The target, the flagellar protein FliJ from Eubacteriales: MKNLDFRLQKVLDIKMRDEEASKVRYIEVENNKKVVEIELDRLKNNYNKYSNINDISDVLTQKITANYLSSLSYTIDKTENDLEKKKSEANIAREDLISKQVARKSLEKLKENKLKALKRESEQKEQIINDEYALYSYMRQRVQLDYKVN

The starting design, a 63-residue minibinder: SKKKSKRLKKIVKKALKSLLKEVDEELEEDEDDEDDDDDDKDEDKEDLKELKKLIEELLAKLQ

Folding the sequences together gives this model.
């Protein structure tokens, strides 16, 4: 467990909450868009199923089918307009989510940099202690050699 | 894929600039507080300056 006291942690926690809220909103809007996409595909397939009106020899059946296709065409147009609205809403929600992710990730990167700096400082202190001990050992050995020669 | 990557880069740049503006506004408010001797506030201001520098570095990489 890290012992970093990150002063901006409260700000990071807020950005994390903002990001989660935006994620929930994006998922909801995206699901709503998918429902409309599925309905539009169903309507278009149904229109194509009945679109060959010239194969119908009975005049009454032709008229009923033509009226149904007209109703389907109206519903398809309405559903396409709704889908464009849902696409716009999904794009706005996605861009909002990305904005919140950038804010959260920027603060997490700052926290990561501070942790790396703390680790690097600890390693440098260890190296300085080791170097001081090596120098002390060398200096002690050199005094002993001078004593023997002289 | 290229079109999606270029759009994402634009969105990220916009978000970083917005965050940078938020940080700058926070730093300016602290400068107007003339009689504050709080040492914790000075350390928060230093952390905000570090965040500002990080954001500027990220924006430079997105050039």
């Amino acid at each position: 467990m890290k012992n970093l006291d990150f002063r901006l942690q409260k700000v990071l926690d807020i950005k994390m909450r903002d990001e989660e809220a935006s994620k929930v909103r994006y998922i909801e809007v995206e699901n709503n868009k998918k429902v409309v996409e599925i309905e539009l595909d169903r309507l278009k397939n149904n229109y194509n199923k009945y679109s060959n009106i010239n194969d119908i020899s009975d005049v009454l059946t032709q008229k009923i089918t033509a009226n149904y296709l007209s109703s389907l065409s109206y519903t398809i147009d309405k559903t396409e307009n709704d889908l464009e609205k849902k696409k716009s809403e999904a794009n706005i929600a996605r861009e909002d989510l990305i904005s919140k992710q950038v804010a959260r990730k920027s603060l997490e990167k700052l926290k990561e940099n501070k942790l790396k700096a703390l680790k690097r400082e600890s390693e440098q202190k260890e190296q300085i202690i080791n170097d001081e001990y090596a120098l002390y050992s060398y200096m002690r050995q050199r005094v002993q050699l001078d004593y023997k020669v002289n | 894929s290229k079109k999606k990557s270029k759009r994402l880069k634009k969105i990220v740049k916009k978000a970083l600039k917005s965050l940078l503006k938020e940080v700058d506004e926070e730093l300016e408010e602290d400068e107007d507080d003339e009689d504050d001797d709080d040492d914790d506030k000075d350390e928060d201001k230093e952390d905000l300056k570090e965040l500002k520098k990080l954001i500027e570095e990220l924006l430079a990489k997105l050039q």

The site lay along a FliJ helix from Arg94 to Lys114, together with FliJ Arg7, Leu8, Val11 and Lys15, and had a largely nonpolar middle with charged edges. The binder's first helix covered target residues Glu95 to Ala103 and reached Lys15. Its second covered target residues Ser106 to Lys114 and the loop bearing Arg7 and Leu8. Every structure and binding outcome here was computed rather than measured.

The Ala15Val/Leu58Ala mutant was set against the starting design, and its predicted binding was far inferior. Binder Ala15 had sat against FliJ Ser99 and Val102, while binder Leu58 only grazed FliJ Ser106. The mutant could not be placed reliably. A branched valine may not have fitted the alanine's space, though the loss of the leucine could also have mattered.

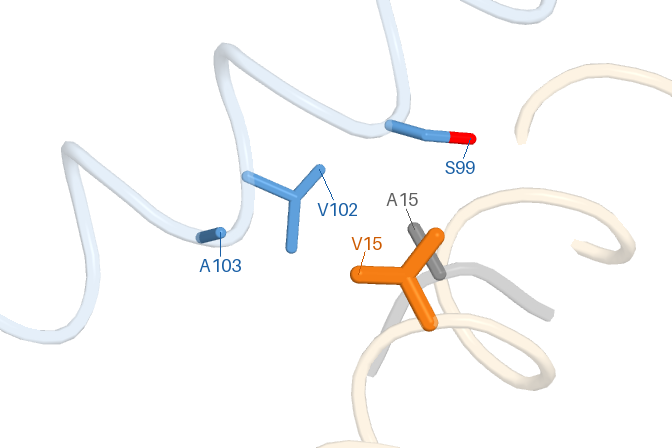
Ala15Val beside FliJ Ser99, Val102 and Ala103, with the old side chain gray, the new one orange and target residues blue. Only one of the repeated predictions is pictured each time, with dashes for its possible hydrogen bonds; the text counts only contacts that most of the models share.

For Arg7Glu/Leu19Asn, predicted affinity was lowered relative to the start. Binder position 7 lost its salt bridge to FliJ Glu95, and Asn19 still met FliJ Ala103, but with a polar amide in place of a hydrocarbon. Either change could have been costly.

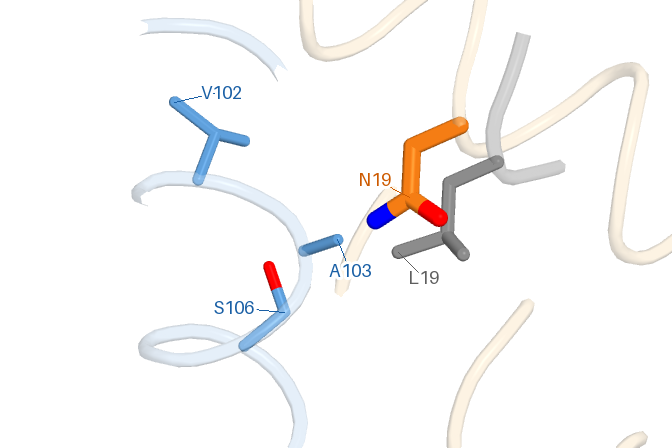
Leu19Asn beside FliJ Val102, Ala103 and Ser106.

Modelled binding after Glu43Lys/Leu58Tyr was stronger, and this mutant became the working design. Binder Lys43 still lay against FliJ Arg7, without the glutamate's salt bridge, and binder Asp47 stopped packing on that arginine. The new tyrosine brushed FliJ Lys109 as well as Ser106. These contacts did not readily explain the gain.

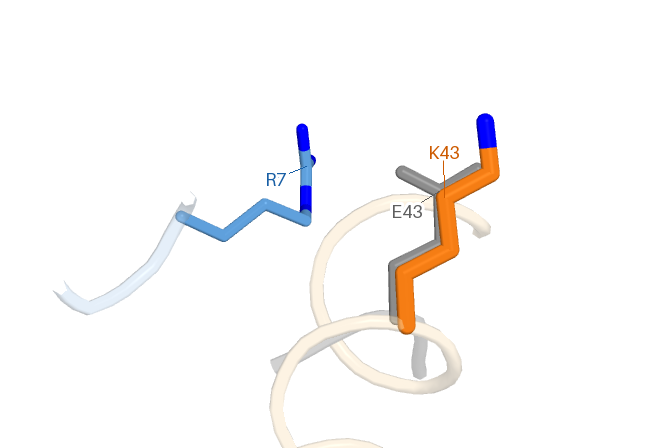
Glu43Lys beside FliJ Arg7.

When Asp47Trp/Glu50Met was introduced, predicted binding weakened greatly, leaving no credible complex. Both binder carboxylates had paired with FliJ Lys114, while resting on FliJ Leu8 and Leu110 respectively. Removing both partners of the lysine probably hurt, and the tryptophan may also have been too bulky.

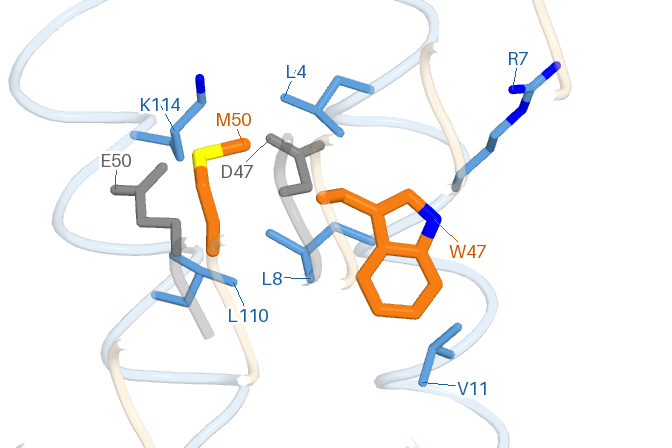
Asp47Trp/Glu50Met among FliJ Arg7, Leu8, Leu110 and Lys114.

The computed interface of Ile11Val/Leu54Phe was far worse than that of the working design. Binder Val11 kept the isoleucine's partners, FliJ Glu95 and Ile98, while position 54 shifted from FliJ Lys109 and Leu110 to Ser106 and Lys109. The ring may have fitted poorly, or the shorter valine may have buried less surface.

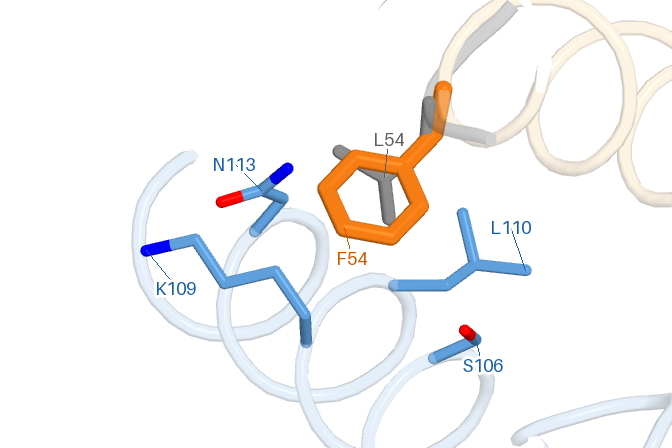
Leu54Phe beside FliJ Ser106, Lys109, Leu110 and Asn113.

With Leu19Phe/Leu48Tyr, the binder was predicted to hold FliJ more tightly, and both mutations were carried forward. Where Leu19 had met only FliJ Ala103, the phenylalanine also reached target Ser106 and Leu107. Binder position 48, previously without a steady partner, now rested on FliJ Leu8. FliJ Arg7 gained a backbone hydrogen bond with binder Lys43 and a salt bridge with binder Asp47, although the binder's own Arg7 lost its bridge to FliJ Glu95. Broader nonpolar packing and a better-held loop plausibly outweighed that loss.

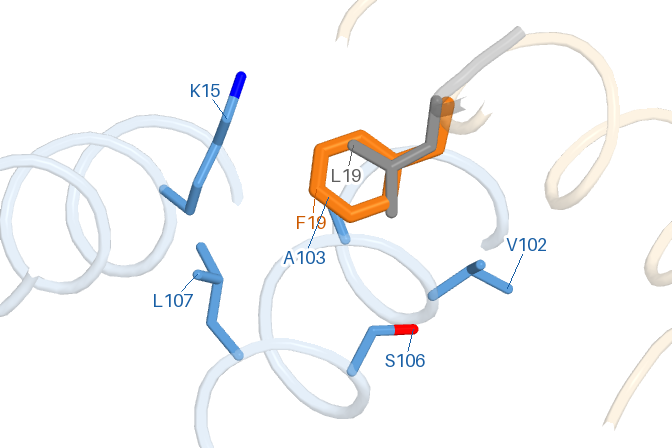
Leu19Phe among FliJ Lys15, Ala103, Ser106 and Leu107.

Set against this new working design, Glu22Leu/Glu50Ala was inferior in predicted binding. It removed two salt bridges, from binder Glu22 to FliJ Lys15 and from binder Glu50 to FliJ Lys114, and the alanine scarcely reached FliJ Leu110. A new bridge between binder Asp44 and FliJ Arg7 apparently did not compensate.

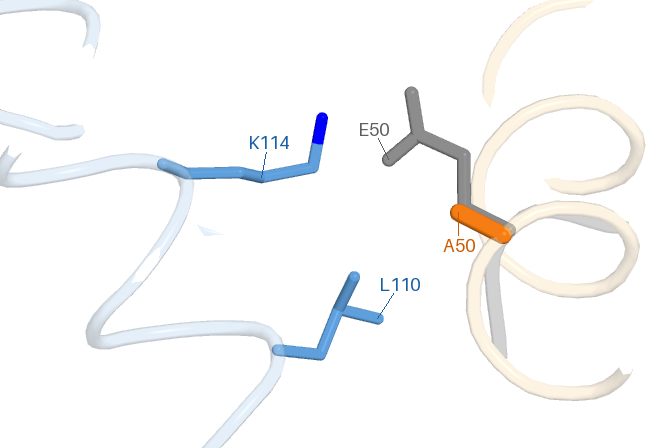
Glu50Ala beside FliJ Leu110 and Lys114.

For Lys4Gly/Arg7Glu, expected affinity was neither raised nor lowered appreciably, and the working design stood. Neither binder residue had a steady target contact beforehand. The new glutamate came near the like charge of FliJ Glu95, which this edge of the site seemed to tolerate.

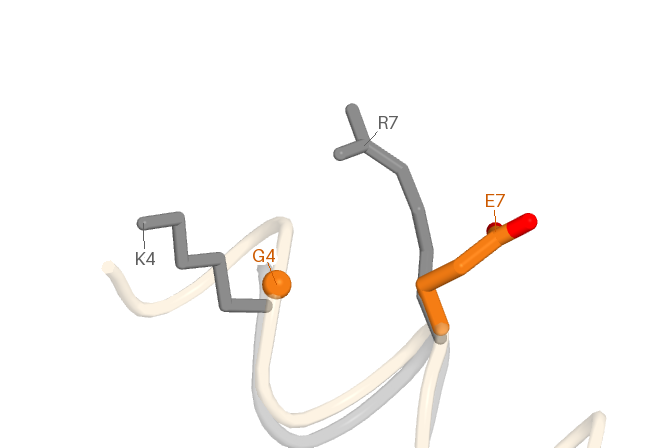
Lys4Gly/Arg7Glu, with no target residue near enough to be drawn.

Computed binding after Glu22Asp/Asp47Thr was much weaker, with no dependable docking. Binder Asp47 had bridged both FliJ Arg7 and Lys114, which a neutral threonine could not do. Aspartate at binder position 22 kept the charge but may have been too short to reach FliJ Lys15.

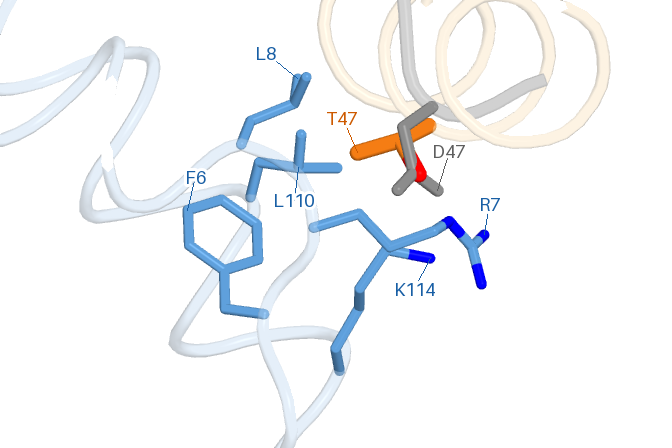
Asp47Thr laid onto the earlier design's pose, near FliJ Arg7, Leu8 and Lys114.

When Lys9Arg/Val12Ile was introduced, predicted binding stayed about the same, and neither mutation was kept. Binder position 9 still had no lasting partner, and the isoleucine, like the valine, only skimmed FliJ Ile98 and Val102.

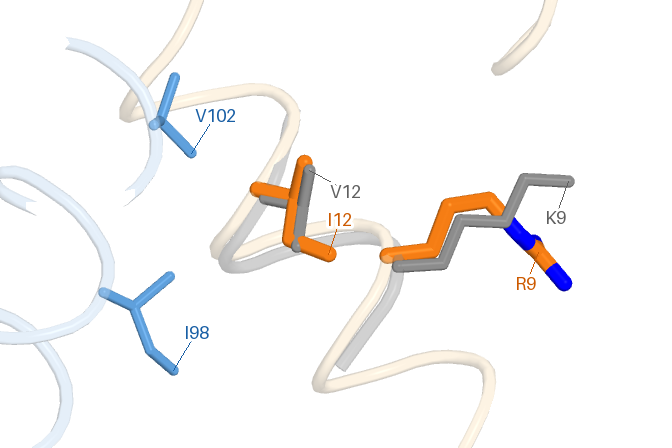
Lys9Arg/Val12Ile with FliJ Ile98 and Val102.

The modelled interface of Glu22Arg/Tyr58Leu was worse than the working design's. Binder Arg22 turned a salt bridge with FliJ Lys15 into a meeting of positive charges, and Leu58 hardly reached FliJ Ser106, on which the tyrosine had rested. Binder Lys43 also lost its backbone hydrogen bond to FliJ Arg7, and their like charges drew close. Repulsion and thinner packing may both have contributed.

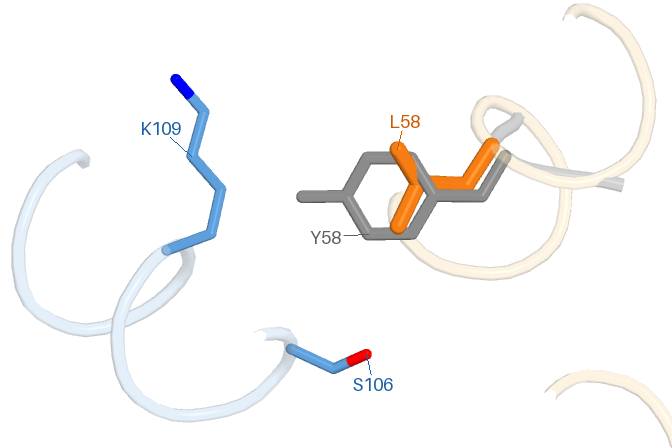
Tyr58Leu beside FliJ Ser106 and Lys109.

With Leu51Asp/Tyr58Asp, the binder was predicted to bind far less tightly and found no convincing position. Binder Leu51 had lain on FliJ Ser106 and Leu107, and the tyrosine on the same serine. Two short carboxylates would probably have given up that packing and been costly to strip of water.

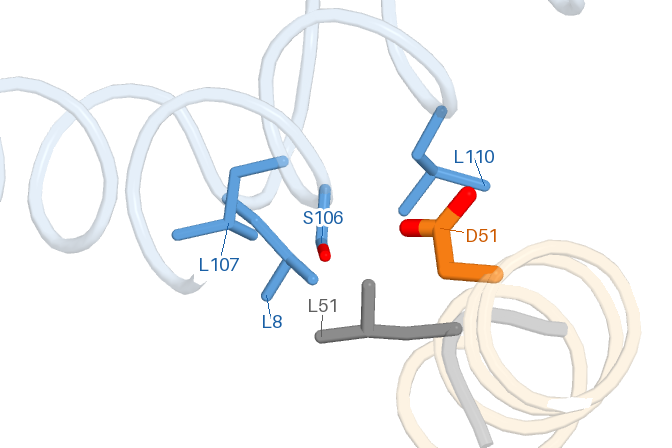
Leu51Asp laid onto the earlier design's pose, near FliJ Leu8, Ser106, Leu107 and Leu110.

The Ala15Val/Leu54Phe mutant was far inferior to the working design in computed binding. The original side chains had fitted against FliJ Ser99 and Val102, and FliJ Lys109 and Leu110, respectively, but the mutant gave no trustworthy complex. Each mutation had now appeared in two severe losses, suggesting limited room at these positions, though neither was tested alone.

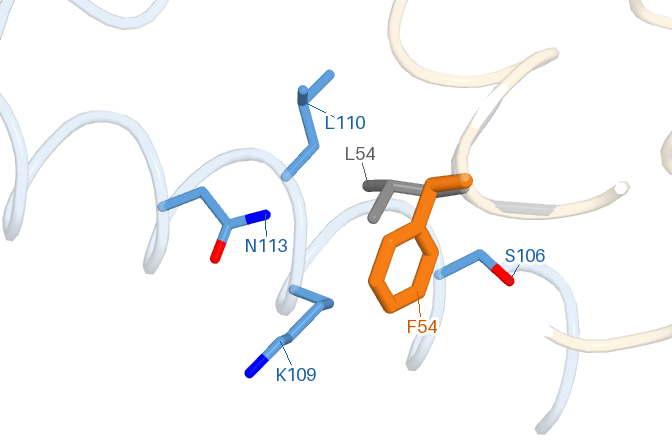
Leu54Phe laid onto the earlier design's pose, near FliJ Ser106, Lys109 and Leu110.

For Ile11Phe/Leu54Val, predicted affinity was essentially unchanged, and the pair was not adopted. Binder Phe11 kept FliJ Glu95 and Ile98 as partners, while Val54 traded FliJ Leu110 for Ser106. Binder Tyr58 gained FliJ Lys109, and binder Phe19 lost FliJ Leu107. Phenylalanine at position 54 had made the same trade as this valine, so leaving FliJ Leu110 was unlikely by itself to explain that earlier loss.

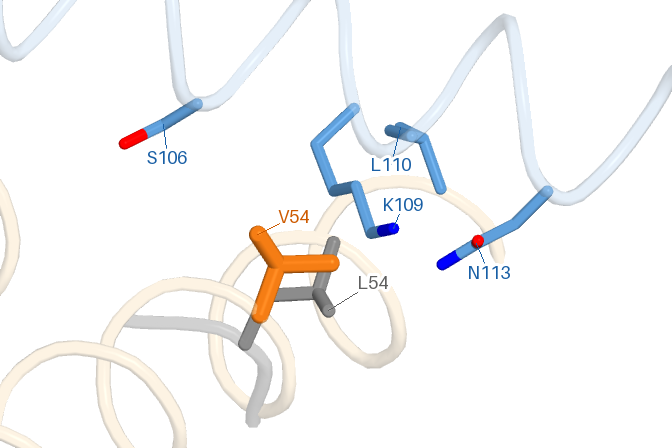
Leu54Val beside FliJ Ser106, Lys109, Leu110 and Asn113.

Modelled binding after Asp44Gln/Tyr58Trp was about the same, so the working design remained. Binder position 44 went from grazing FliJ Arg7 to resting on FliJ Leu8, and the tryptophan covered FliJ Lys109 as well as Ser106. A larger aromatic seemed acceptable here, but the added contacts brought no clear benefit.

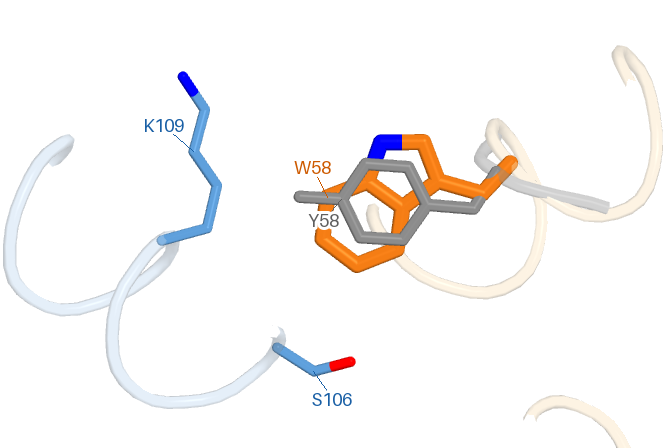
Tyr58Trp beside FliJ Ser106 and Lys109.

When Leu8Phe/Lys43Glu was introduced, predicted binding held roughly level, and neither mutation was retained. Binder Phe8 settled on FliJ Ile98, which the leucine had only brushed, and Glu43 recovered its salt bridge to FliJ Arg7 in place of the backbone hydrogen bond. This hinted that the lysine had not driven the earlier Glu43Lys/Leu58Tyr gain, although the phenylalanine could have masked a cost.

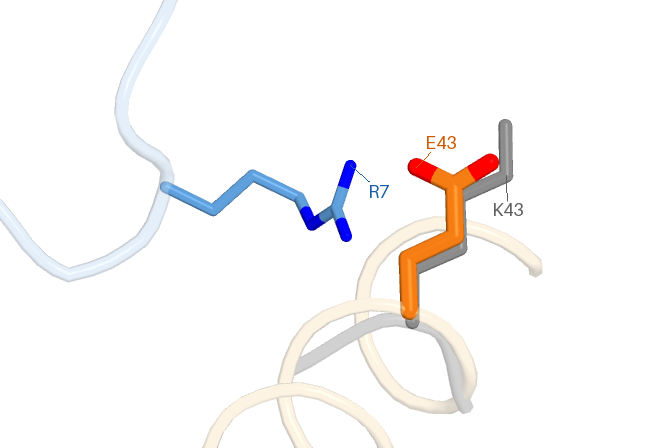
Lys43Glu beside FliJ Arg7.

The computed interface of Leu16Met/Phe19Arg was far worse than the working design's. Binder Met16 preserved the contact with FliJ Val102, but Arg19 kept only FliJ Ala103 of the ring's partners and brought a positive charge close to FliJ Lys15. That lysine's salt bridge with binder Glu22 disappeared, as did the packing of binder Tyr58 on FliJ Ser106. The contacts pointed toward the arginine without excluding the methionine.

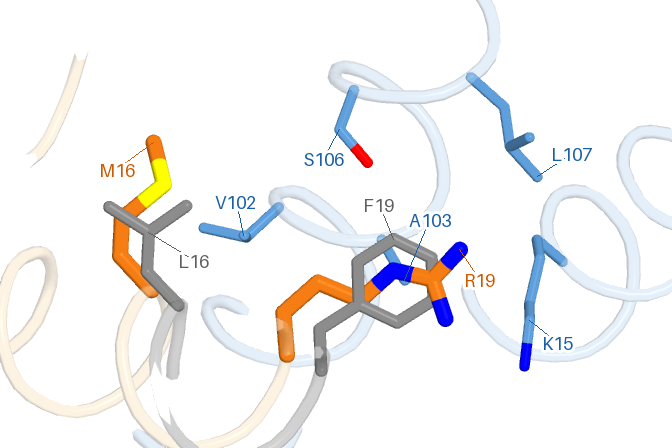
Leu16Met/Phe19Arg among FliJ Lys15, Val102, Ala103, Ser106 and Leu107.

With Asp24Glu/Lys43Leu, the binder was predicted to bind about as tightly, and the working design was left unchanged. Binder position 24 had no steady contact either way. Leu43 kept both the packing and the backbone hydrogen bond with FliJ Arg7, suggesting that neither needed a charged side chain.

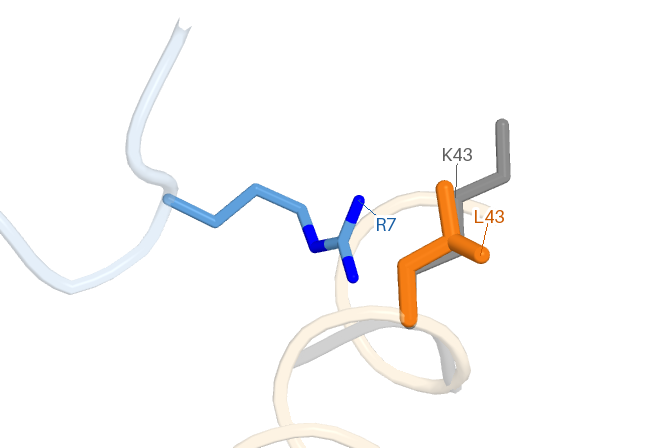
Lys43Leu beside FliJ Arg7.

The Glu26Ala/Tyr48Leu mutant was practically indistinguishable from the working design in modelled binding and was not taken forward. Binder position 26 had no regular target partner, and leucine at 48 now lay on FliJ Leu8 as the tyrosine had. The ring at 48 thus looked dispensable, which indirectly favored Phe19 as the source of their shared gain.

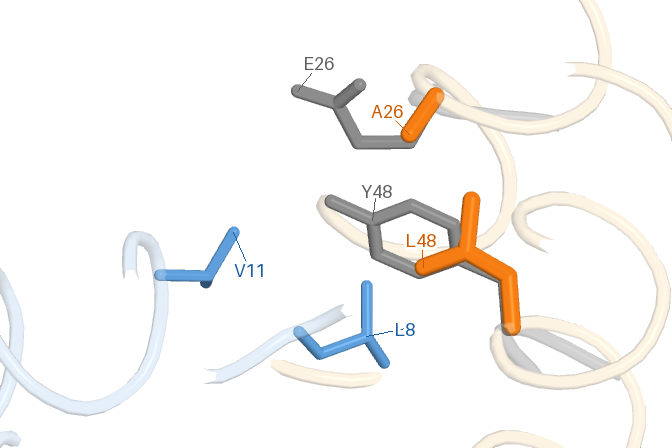
Glu26Ala/Tyr48Leu with FliJ Leu8 and Val11.

The best design overall carried Leu19Phe/Glu43Lys/Leu48Tyr/Leu58Tyr. It had a confidently modelled interface and was predicted to bind far better than the start.

Its sequence: SKKKSKRLKKIVKKALKSFLKEVDEELEEDEDDEDDDDDDKDKDKEDYKELKKLIEEYLAKLQ

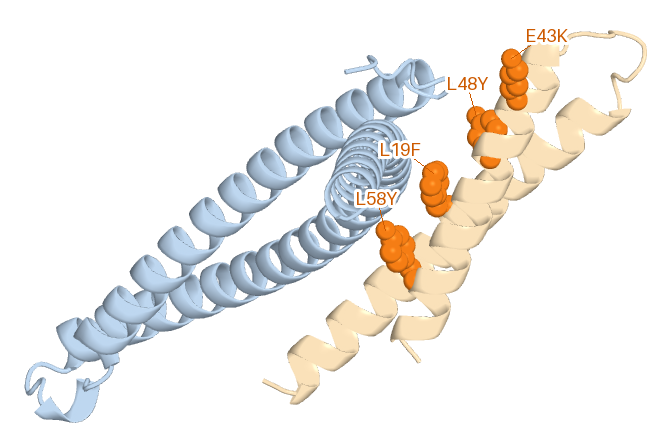
The whole final complex, with FliJ pale blue, the binder pale orange and side chains that differ from the start as orange spheres.

Taken together, and allowing that mutations always came in pairs, the predictions favored a close-fitting nonpolar center flanked by acidic side chains. On the binder's first helix, that meant phenylalanine at 19 over FliJ Ala103, Ser106 and Leu107, a small alanine at 15 and leucine at 16 against FliJ Val102, and isoleucine or phenylalanine at 11 on FliJ Ile98. On the second, it meant leucine at 51, leucine or valine at 54 and tyrosine or tryptophan at 58 along the target helix, with tyrosine or leucine at 48 on FliJ Leu8. Around these, binder Glu22 paired with FliJ Lys15, binder Asp47 with FliJ Arg7 and Lys114, and binder Glu50 with FliJ Lys114, while position 43 accepted varied chemistry. The predictions disfavored mutants that replaced those acids, put polar or charged groups at 19 or 51, removed the ring at 58, or added bulk at 15 or 54.